A nanobody against a helix-turn-helix transcriptional regulator

The target is a helix-turn-helix transcriptional regulator from the Terrabacteria group, or possibly one domain of it: MLDLLANKWSALAIGALEDGPQRFGQLRRRLEGVSPKVLSQTLRRLEDHGMLTRTVYAEVPPRVEYELTDLGHSASVPLKDLRNWVEENVPRH

The starting binder is a nanobody of 122 residues: QLQLVESGGGLVQAGGSLRLSCTASGFGYAMGWFRQGPGKEREFVASIRWRTGSTYYADSVKGRFTISRDNAKNTLYLQMNSLKSEDTAVYYCATLSSRLKAIRRAENYDYWGKGTRVTVSS

Here is the predicted structure of the unmutated complex.
């Protein structure tokens, strides 16, 4: 769990999903610089740990959405606190 | 076993305000307000994570509605300001008892109240 949450892309994905469900493409656009492979791996790890759910809607082509669970929302709180600490204590360049 | 009772609904003119209440015999990890207009499916309005007080809103109500809680009175509230005719619906409170379910989906909620009707006249 700690290795998962300490991962840059895991933390950013949780933050991007805070406001509601997102499709893969929406997440890629919000998480600038992430490769499709890394994002897919990140979302699968988060799902496997119960942080988000993946829903497939029967459409043509299929629509896939990712959405935080209650557990995923609860993890967003300490991750936000860590970001605030970094912004307060680490100079930007 | 878990009982939820909504109150505070009524008739109000557009631009007006109402406060809905939900008294409960127990609470889940999250509490939610949903609404259902005539001939429509229930839609998410707002939720609050009970332990932390973190709040989440549908885009259509952000800035106009406020969800809150009073732990001492075991009561959930929905303050609805700047009401519009499209807000006309039966409003339900509900509980989420699983941490592994999404909080914005009605099918994930386990216990529901009977609802309170809100009518917004133009």
């Amino acid at each position: 769990m700690l290795d998962l949450l300490a991962n840059k892309w895991s933390a950013l994905a949780i933050g991007a999903l805070e406001d509601g469900p997102q499709r893969f493409g929406q997440l890629r656009r919000r998480l600038e610089g992430v490769s499709p492979k890394v994002l897919s791996q990140t979302l699968r790890r988060l799902e496997d740990h119960g942080m988000l759910t993946r829903t497939v809607y029967a459409e043509v082509p299929p629509r896939v959405e990712y959405e935080l669970t209650d557990l995923g929302h609860s993890a967003s709180v300490p991750l936000k606190d860590l970001r605030n600490w970094v912004e307060e204590n680490v100079p930007r360049h | 076993q878990l009982q939820l009772v909504e109150s505070g609904g009524g008739l109000v003119q557009a631009g007006g305000s109402l406060r809905l209440s939900c008294t409960a015999s127990g609470f889940g990890y999250a509490m939610g307000w949903f609404r259902q207009g005539p001939g429509k499916e229930r839609e998410f309005v707002a939720s609050i994570r009970w332990r932390t007080g973190s709040t989440y809103y549908a885009d259509s109500v952000k800035g106009r509605f406020t969800i809150s809680r009073d732990n001492a009175k075991n009561t959930l509230y929905l303050q609805m300001n700047s009401l519009k005719s499209e807000d006309t619906a039966v409003y339900y409170c509900a509980t989420l008892s699983s941490r592994l379910k999404a909080i914005r989906r009605a099918e994930n909620y386990d216990y529901w109240g009977k609802g309170t009707r809100v009518t917004v006249s133009s």

The site on the target takes in a strand carrying Glu65, Glu67 and Leu68, a connecting Thr69, and a helix bearing Asp70, Leu71, His73, Ser74 and Val77. Around these lie Gly50, the strand residues Thr53 and Tyr57, and the stretch from Glu18 to Pro21. Numbering runs sequentially along each chain, with no antibody scheme, and all mutations are in the binder. Every structure and binding outcome here comes from computation, and none has been measured.

The first variant carries R104Y in CDR3, the binder's third variable loop, and what it produces is weaker predicted binding than the start. A flexible cation gives way to a neutral aromatic ring. Neither design can be placed reliably on the target, so no contact explains the difference.

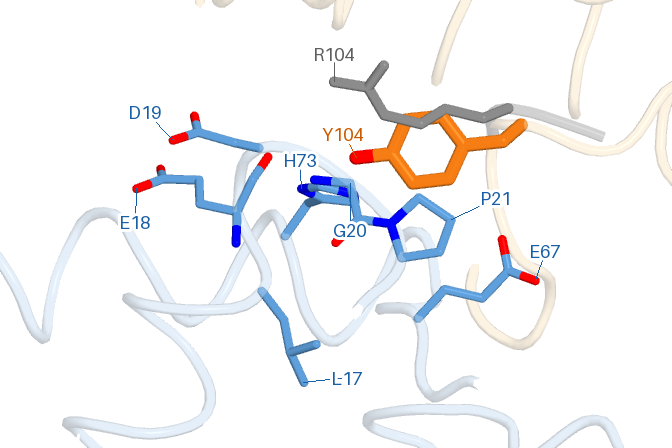
R104Y is shown near target Glu18, Asp19 and Gly20, with the old side chain gray, the new one orange and target residues blue. Dashes in these pictures mark polar contacts in a single prediction; the text counts only contacts that most of the models share.

Once R99V is introduced, also in CDR3, the modelled interaction weakens. Valine is short, branched and uncharged, so reach or charge may be what is missed, but the binding geometry is too uncertain to say.

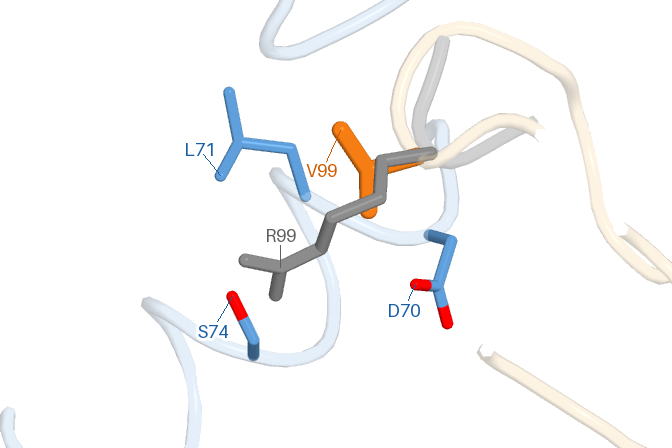
R99V is shown with target Asp70, Leu71 and Ser74.

The binder bearing R104S is predicted to stick worse than the running best, which is still the starting design. Again there is no dependable placement. With a small polar residue and a large aromatic both falling short, the arginine itself seems useful.

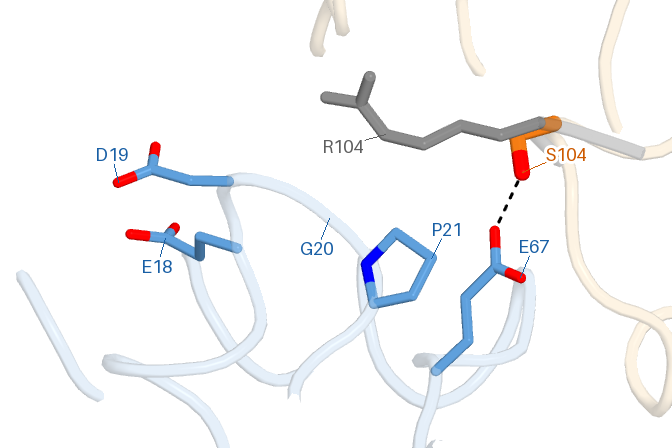
R104S is shown with target Glu18 to Pro21 and Glu67.

With S54M+Y56N+R104T, the binder is expected to grip more loosely than the running best. Two changes in and beside CDR2 accompany another removal of Arg104. That removal is a reasonable suspect, but the effects cannot be separated, and the complex remains ill defined.

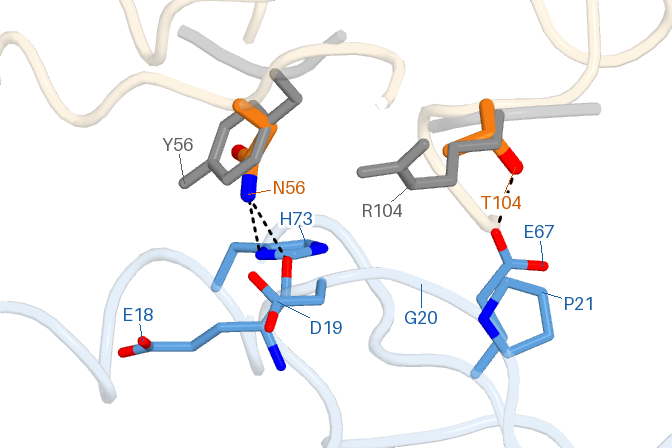
R104T and Y56N are shown with target Glu18 to Pro21, Glu67 and His73.

What A30N produces is tighter predicted binding. The nanobody now takes up a credible position, with Asn30 in CDR1 hydrogen bonding to target Asp70. Alanine's methyl group has nothing to donate to a carboxylate, so the amide plausibly helps locate the binder. A30N is carried forward.

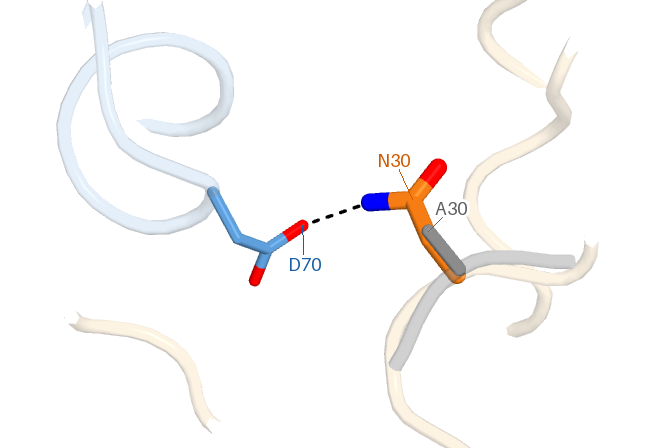
A30N is shown with target Asp70.

Once L100Y is added in CDR3, the computed interaction strengthens. Leucine lay against target Gly50, and tyrosine covers both Gly50 and Leu71. A flat ring probably suits the shallow surface that a glycine leaves. Elsewhere, binder Tyr29 comes to rest on target Asp70, while binder Lys62 loses a salt bridge to target Asp19. The running best becomes A30N+L100Y.

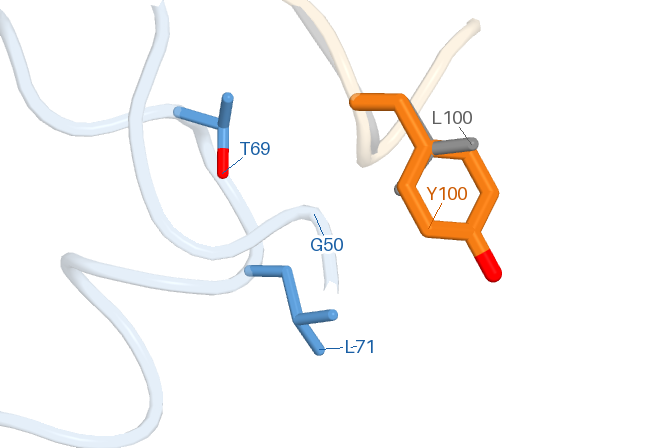
L100Y is shown with target Gly50, Thr69 and Leu71.

The binder bearing K101R is predicted to hold on less well than the running best. Either residue makes the same main-chain hydrogen bond to the backbone of target Asp70, so the larger guanidinium adds no evident contact. Binder Tyr29 also leaves Asp70, which may contribute to the decline.

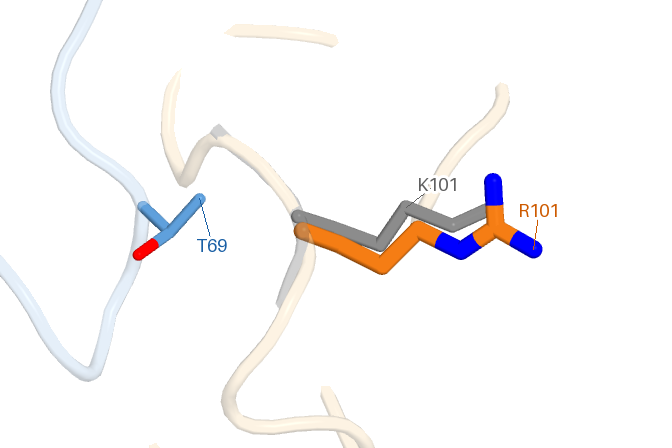
K101R is shown with target Thr69.

Once R49L+K101R+A102P is made, the binder is expected to grip about as tightly as the running best. In CDR2, Arg49 had a salt bridge to target Asp70 and lay against Ser74, whereas leucine rests on target His73. Pro102 keeps alanine's contact with target Glu67 and adds Thr53, and position 101 retains its backbone bond. Binder Thr52 gains target Ser74 and Val77, and binder Tyr56 hydrogen bonds to target Glu18, but the Tyr29 contact goes. Gains and losses appear to cancel, and the set is not kept.

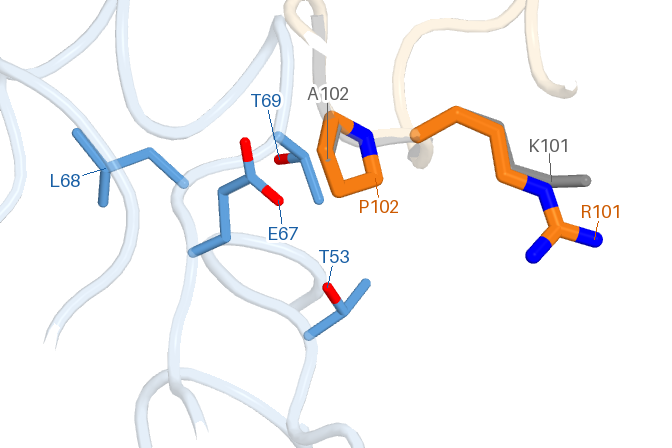
A102P and K101R are shown with target Thr53 and Glu67 to Thr69.

I103F, in CDR3, produces weaker predicted binding. Isoleucine touches both Asp70 and His73 on the target helix, while phenylalanine keeps only His73. Binder Arg104 trades its hydrogen bond to the backbone of target Asp19 for bonds to the Glu18 backbone and His73, and binder Tyr29 loses Asp70. The ring seems a poorer fit that displaces its neighbours.

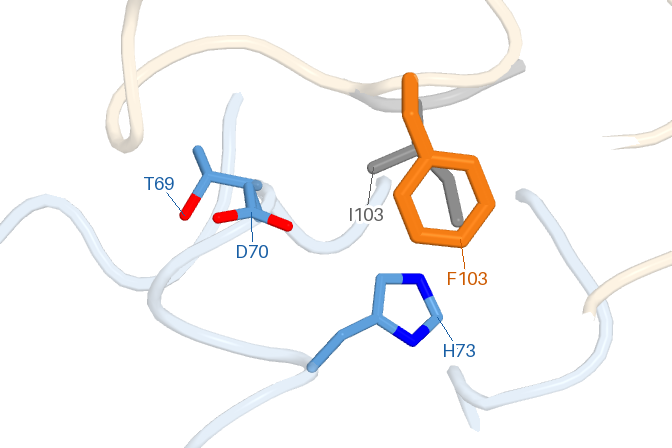
I103F is shown with target Thr69, Asp70 and His73.

Once A102L is introduced, the modelled interaction weakens. Leucine touches more of the target than alanine does, adding Thr53 and Thr69 to Glu67, and binder Arg104 gains a bond to the backbone of target Glu18. However, the backbone of binder Arg99 loses its hydrogen bond to Thr69, and binder Tyr29 comes off Asp70. The extra bulk may wedge the loop out of its preferred position.

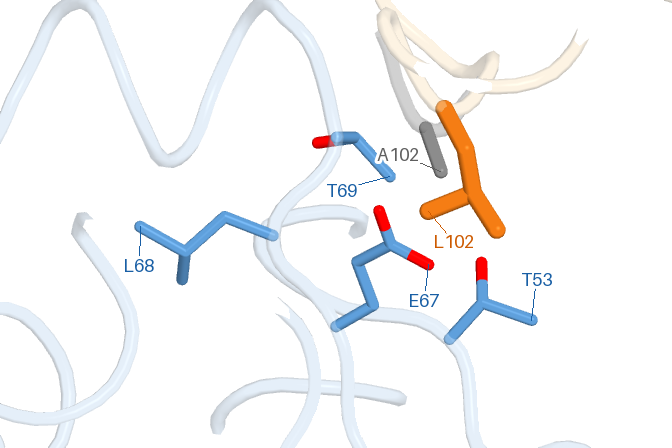
A102L is shown with target Thr53 and Glu67 to Thr69.

The binder bearing I103N is predicted to stick worse than the running best. Where isoleucine sat against target Asp70 and His73, asparagine only grazes Leu68 and His73. Together with the phenylalanine result, this suggests a spot for a medium-sized aliphatic side chain, even though the target residues are polar.

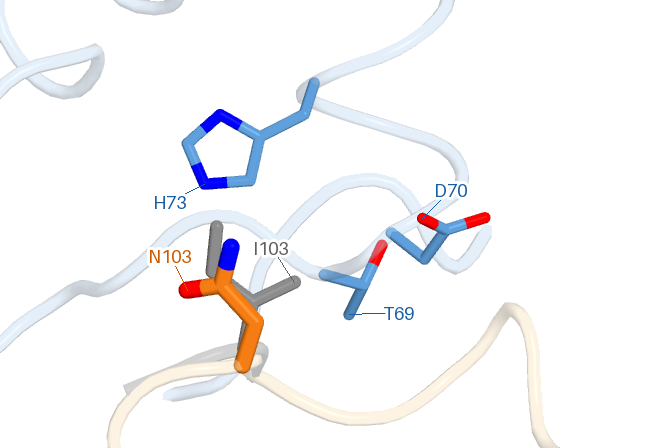
I103N is shown with target Thr69, Asp70 and His73.

With R104P, the expected grip is far looser than that of the running best. Arginine hydrogen bonded to the backbone of target Asp19 and lay over Gly20; with proline, the binder no longer has a well-defined position. Proline cannot donate that bond and also restricts the main chain, so it may distort CDR3 too.

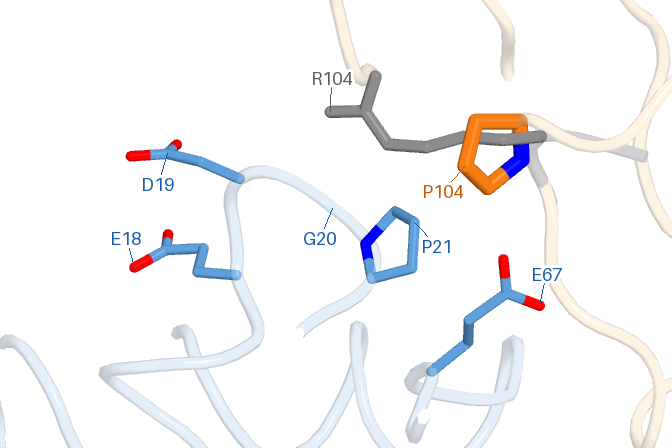
R104P is shown with target Glu18 to Pro21 and Glu67.

What R99T produces is much weaker predicted binding. The main chain of Arg99 hydrogen bonds to target Thr69 and to the backbone of Asp70 and Leu71. The residue also forms a salt bridge with Asp70, leans on Leu71 and hydrogen bonds to Ser74. With threonine, no reliable complex emerges. A short, branched side chain lacks the reach and charge, and may unsettle the backbone pairing as well.

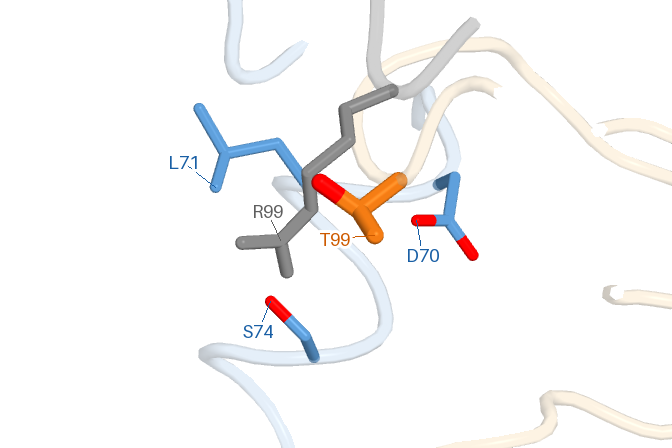
R99T is laid onto the earlier design's pose, with target Asp70, Leu71 and Ser74.

Once Y100W is introduced, the computed interaction weakens. Tryptophan covers target Gly50 and Leu71 just as tyrosine does, so the contacts do not explain the loss. A bigger ring is evidently no advantage here.

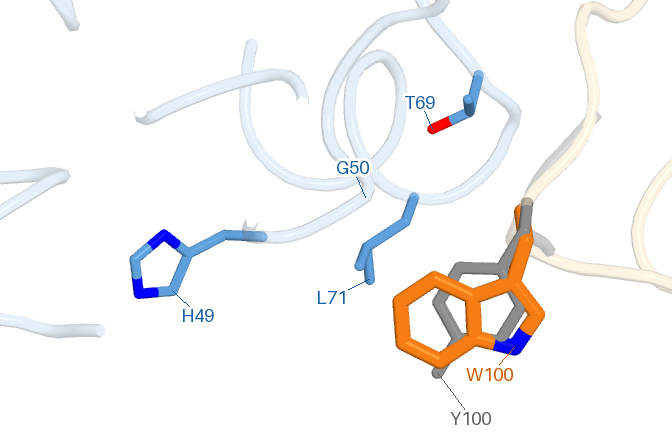
Y100W is shown with target His49, Gly50, Thr69 and Leu71.

The binder bearing R105N, further along CDR3, is predicted to stick less well than the running best. Arginine hydrogen bonds to target Tyr57 and forms a salt bridge with Glu67, while asparagine scarcely reaches Glu67. This acidic strand surface probably calls for both length and positive charge.

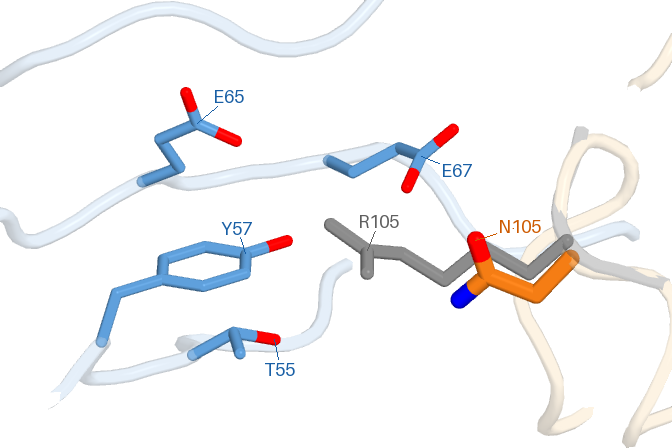
R105N is shown with target Thr55, Tyr57, Glu65 and Glu67.

Once R99G is made, the binder is expected to grip far more loosely than the running best. Arginine's network with target Thr69, Asp70, Leu71 and Ser74 gives way to an uncertain placement. Glycine could in principle make the same backbone bonds, so the side chain likely matters, through its own contacts or by steadying the loop.

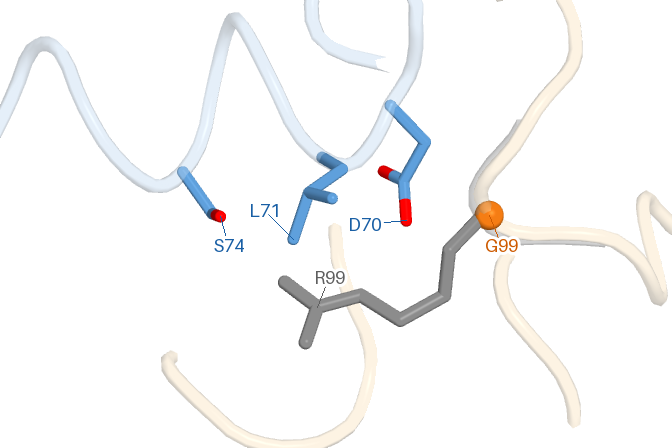
R99G is shown with target Asp70, Leu71 and Ser74.

R49L+R99K+A102P produces tighter predicted binding and becomes the running best. Lys99 keeps the backbone pairing with target Asp70 and Leu71 and lies against Asp70, though without arginine's salt bridge or its bonds to Thr69 and Ser74. Leu49 also gives up a salt bridge to Asp70, and sits on target His73 and Ser74. Pro102 adds target Thr53 to Glu67. Binder Thr52 gains target Val77, and binder Tyr56 both touches and hydrogen bonds to target Glu18. Meanwhile, binder Tyr29 leaves Asp70 and binder Arg104 loses its bond to the backbone of target Asp19.

Broader packing may outweigh the lost charge pairs, and lysine seems to preserve something that valine, threonine and glycine do not. No single mutation can take the credit, since the earlier variant with Leu49 and Pro102 differs from this one at both 99 and 101.

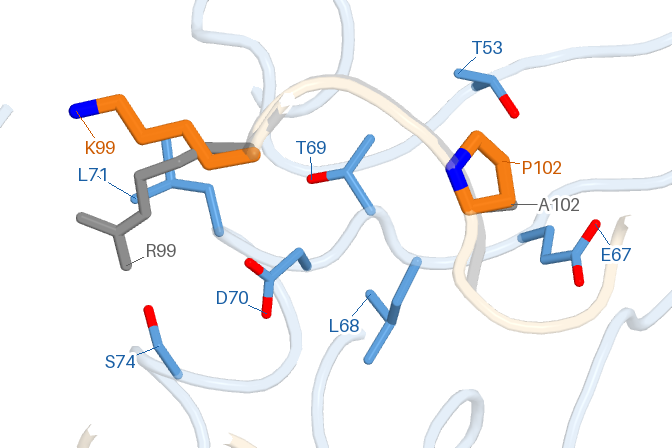
R99K and A102P are shown with target Thr53, Glu67 to Leu71 and Ser74.

Once N30T is introduced on this background, the modelled interaction strengthens. Asn30 had been left only brushing target Asp70, and threonine restores a hydrogen bond, perhaps because its shorter side chain suits the present spacing. Binder Tyr29 returns to Asp70, binder Arg51 forms a salt bridge with it, and the Lys99 backbone bonds to target Thr69. Binder Leu96 loses contact with Asp70, and binder Arg104 loses a bond to the backbone of target Glu18. N30T is carried forward.

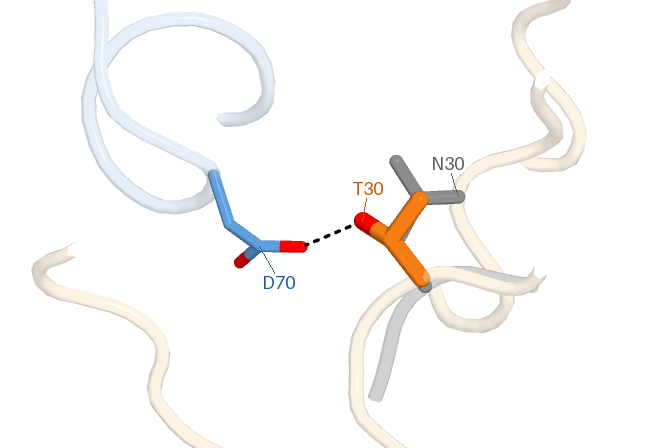
N30T is shown with target Asp70.

The binder bearing Y29K+T30N+P102T is predicted to stick far worse than the running best. Lys29 finds no lasting partner where tyrosine rested on target Asp70. Asn30 still hydrogen bonds to Asp70, and Thr102 touches target Thr53 and Glu67 as proline did. The missing ring is the visible change, but undoing N30T and losing proline's rigidity could also contribute.

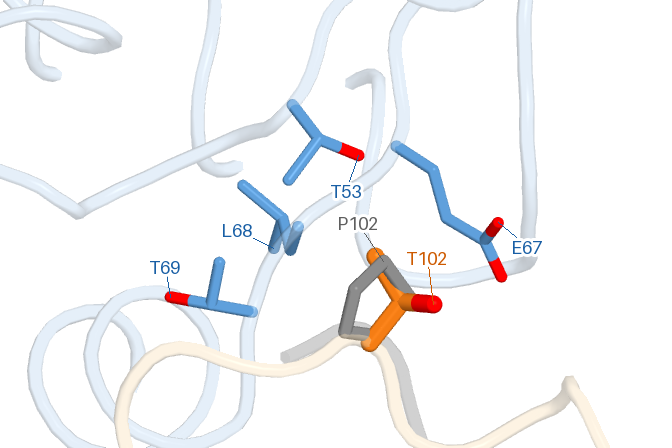
P102T is shown with target Thr53 and Glu67 to Thr69.

The best design overall is the start with A30T+R49L+R99K+L100Y+A102P. It is predicted to bind far better than the starting nanobody, though confidence in the modelled interface is only moderate.

Its sequence is: QLQLVESGGGLVQAGGSLRLSCTASGFGYTMGWFRQGPGKEREFVASILWRTGSTYYADSVKGRFTISRDNAKNTLYLQMNSLKSEDTAVYYCATLSSKYKPIRRAENYDYWGKGTRVTVSS

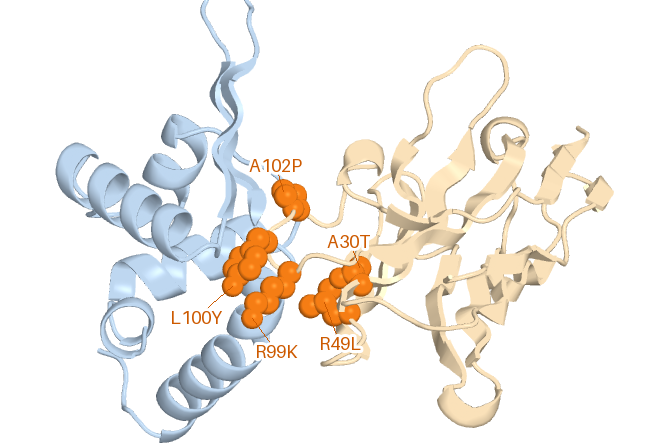
The whole final complex is shown with the target pale blue, the binder pale orange and the side chains that differ from the start as orange spheres.

What the predictions favor is a binder organized around target Asp70. CDR3 pairs its backbone with the start of that helix through positions 99 and 101, while binder Tyr29, Thr30 and Arg51 offer Asp70 a ring, a hydrogen bond and a positive charge. Position 99 does best with a long, basic side chain, and lysine is preferred to arginine at 101.

Around this centre, the models favor packing groups of measured size: tyrosine at 100 over target Gly50 and Leu71, and isoleucine at 103 against target Asp70 and His73. Leucine at 49 and proline at 102 fit as part of a set with Lys99, with binder Thr52 and Tyr56 extending the interface to target Val77 and Glu18. Arginines suit the flanks, at 104 for the target backbone around Asp19 and at 105 for target Tyr57, Glu65 and Glu67.

The predictions argue against short residues at 99, against replacing either flanking arginine, especially with proline at 104, and against asparagine at 103. They also disfavor extra bulk in the form of tryptophan at 100, leucine at 102 or phenylalanine at 103, even where the larger side chain touches more of the target.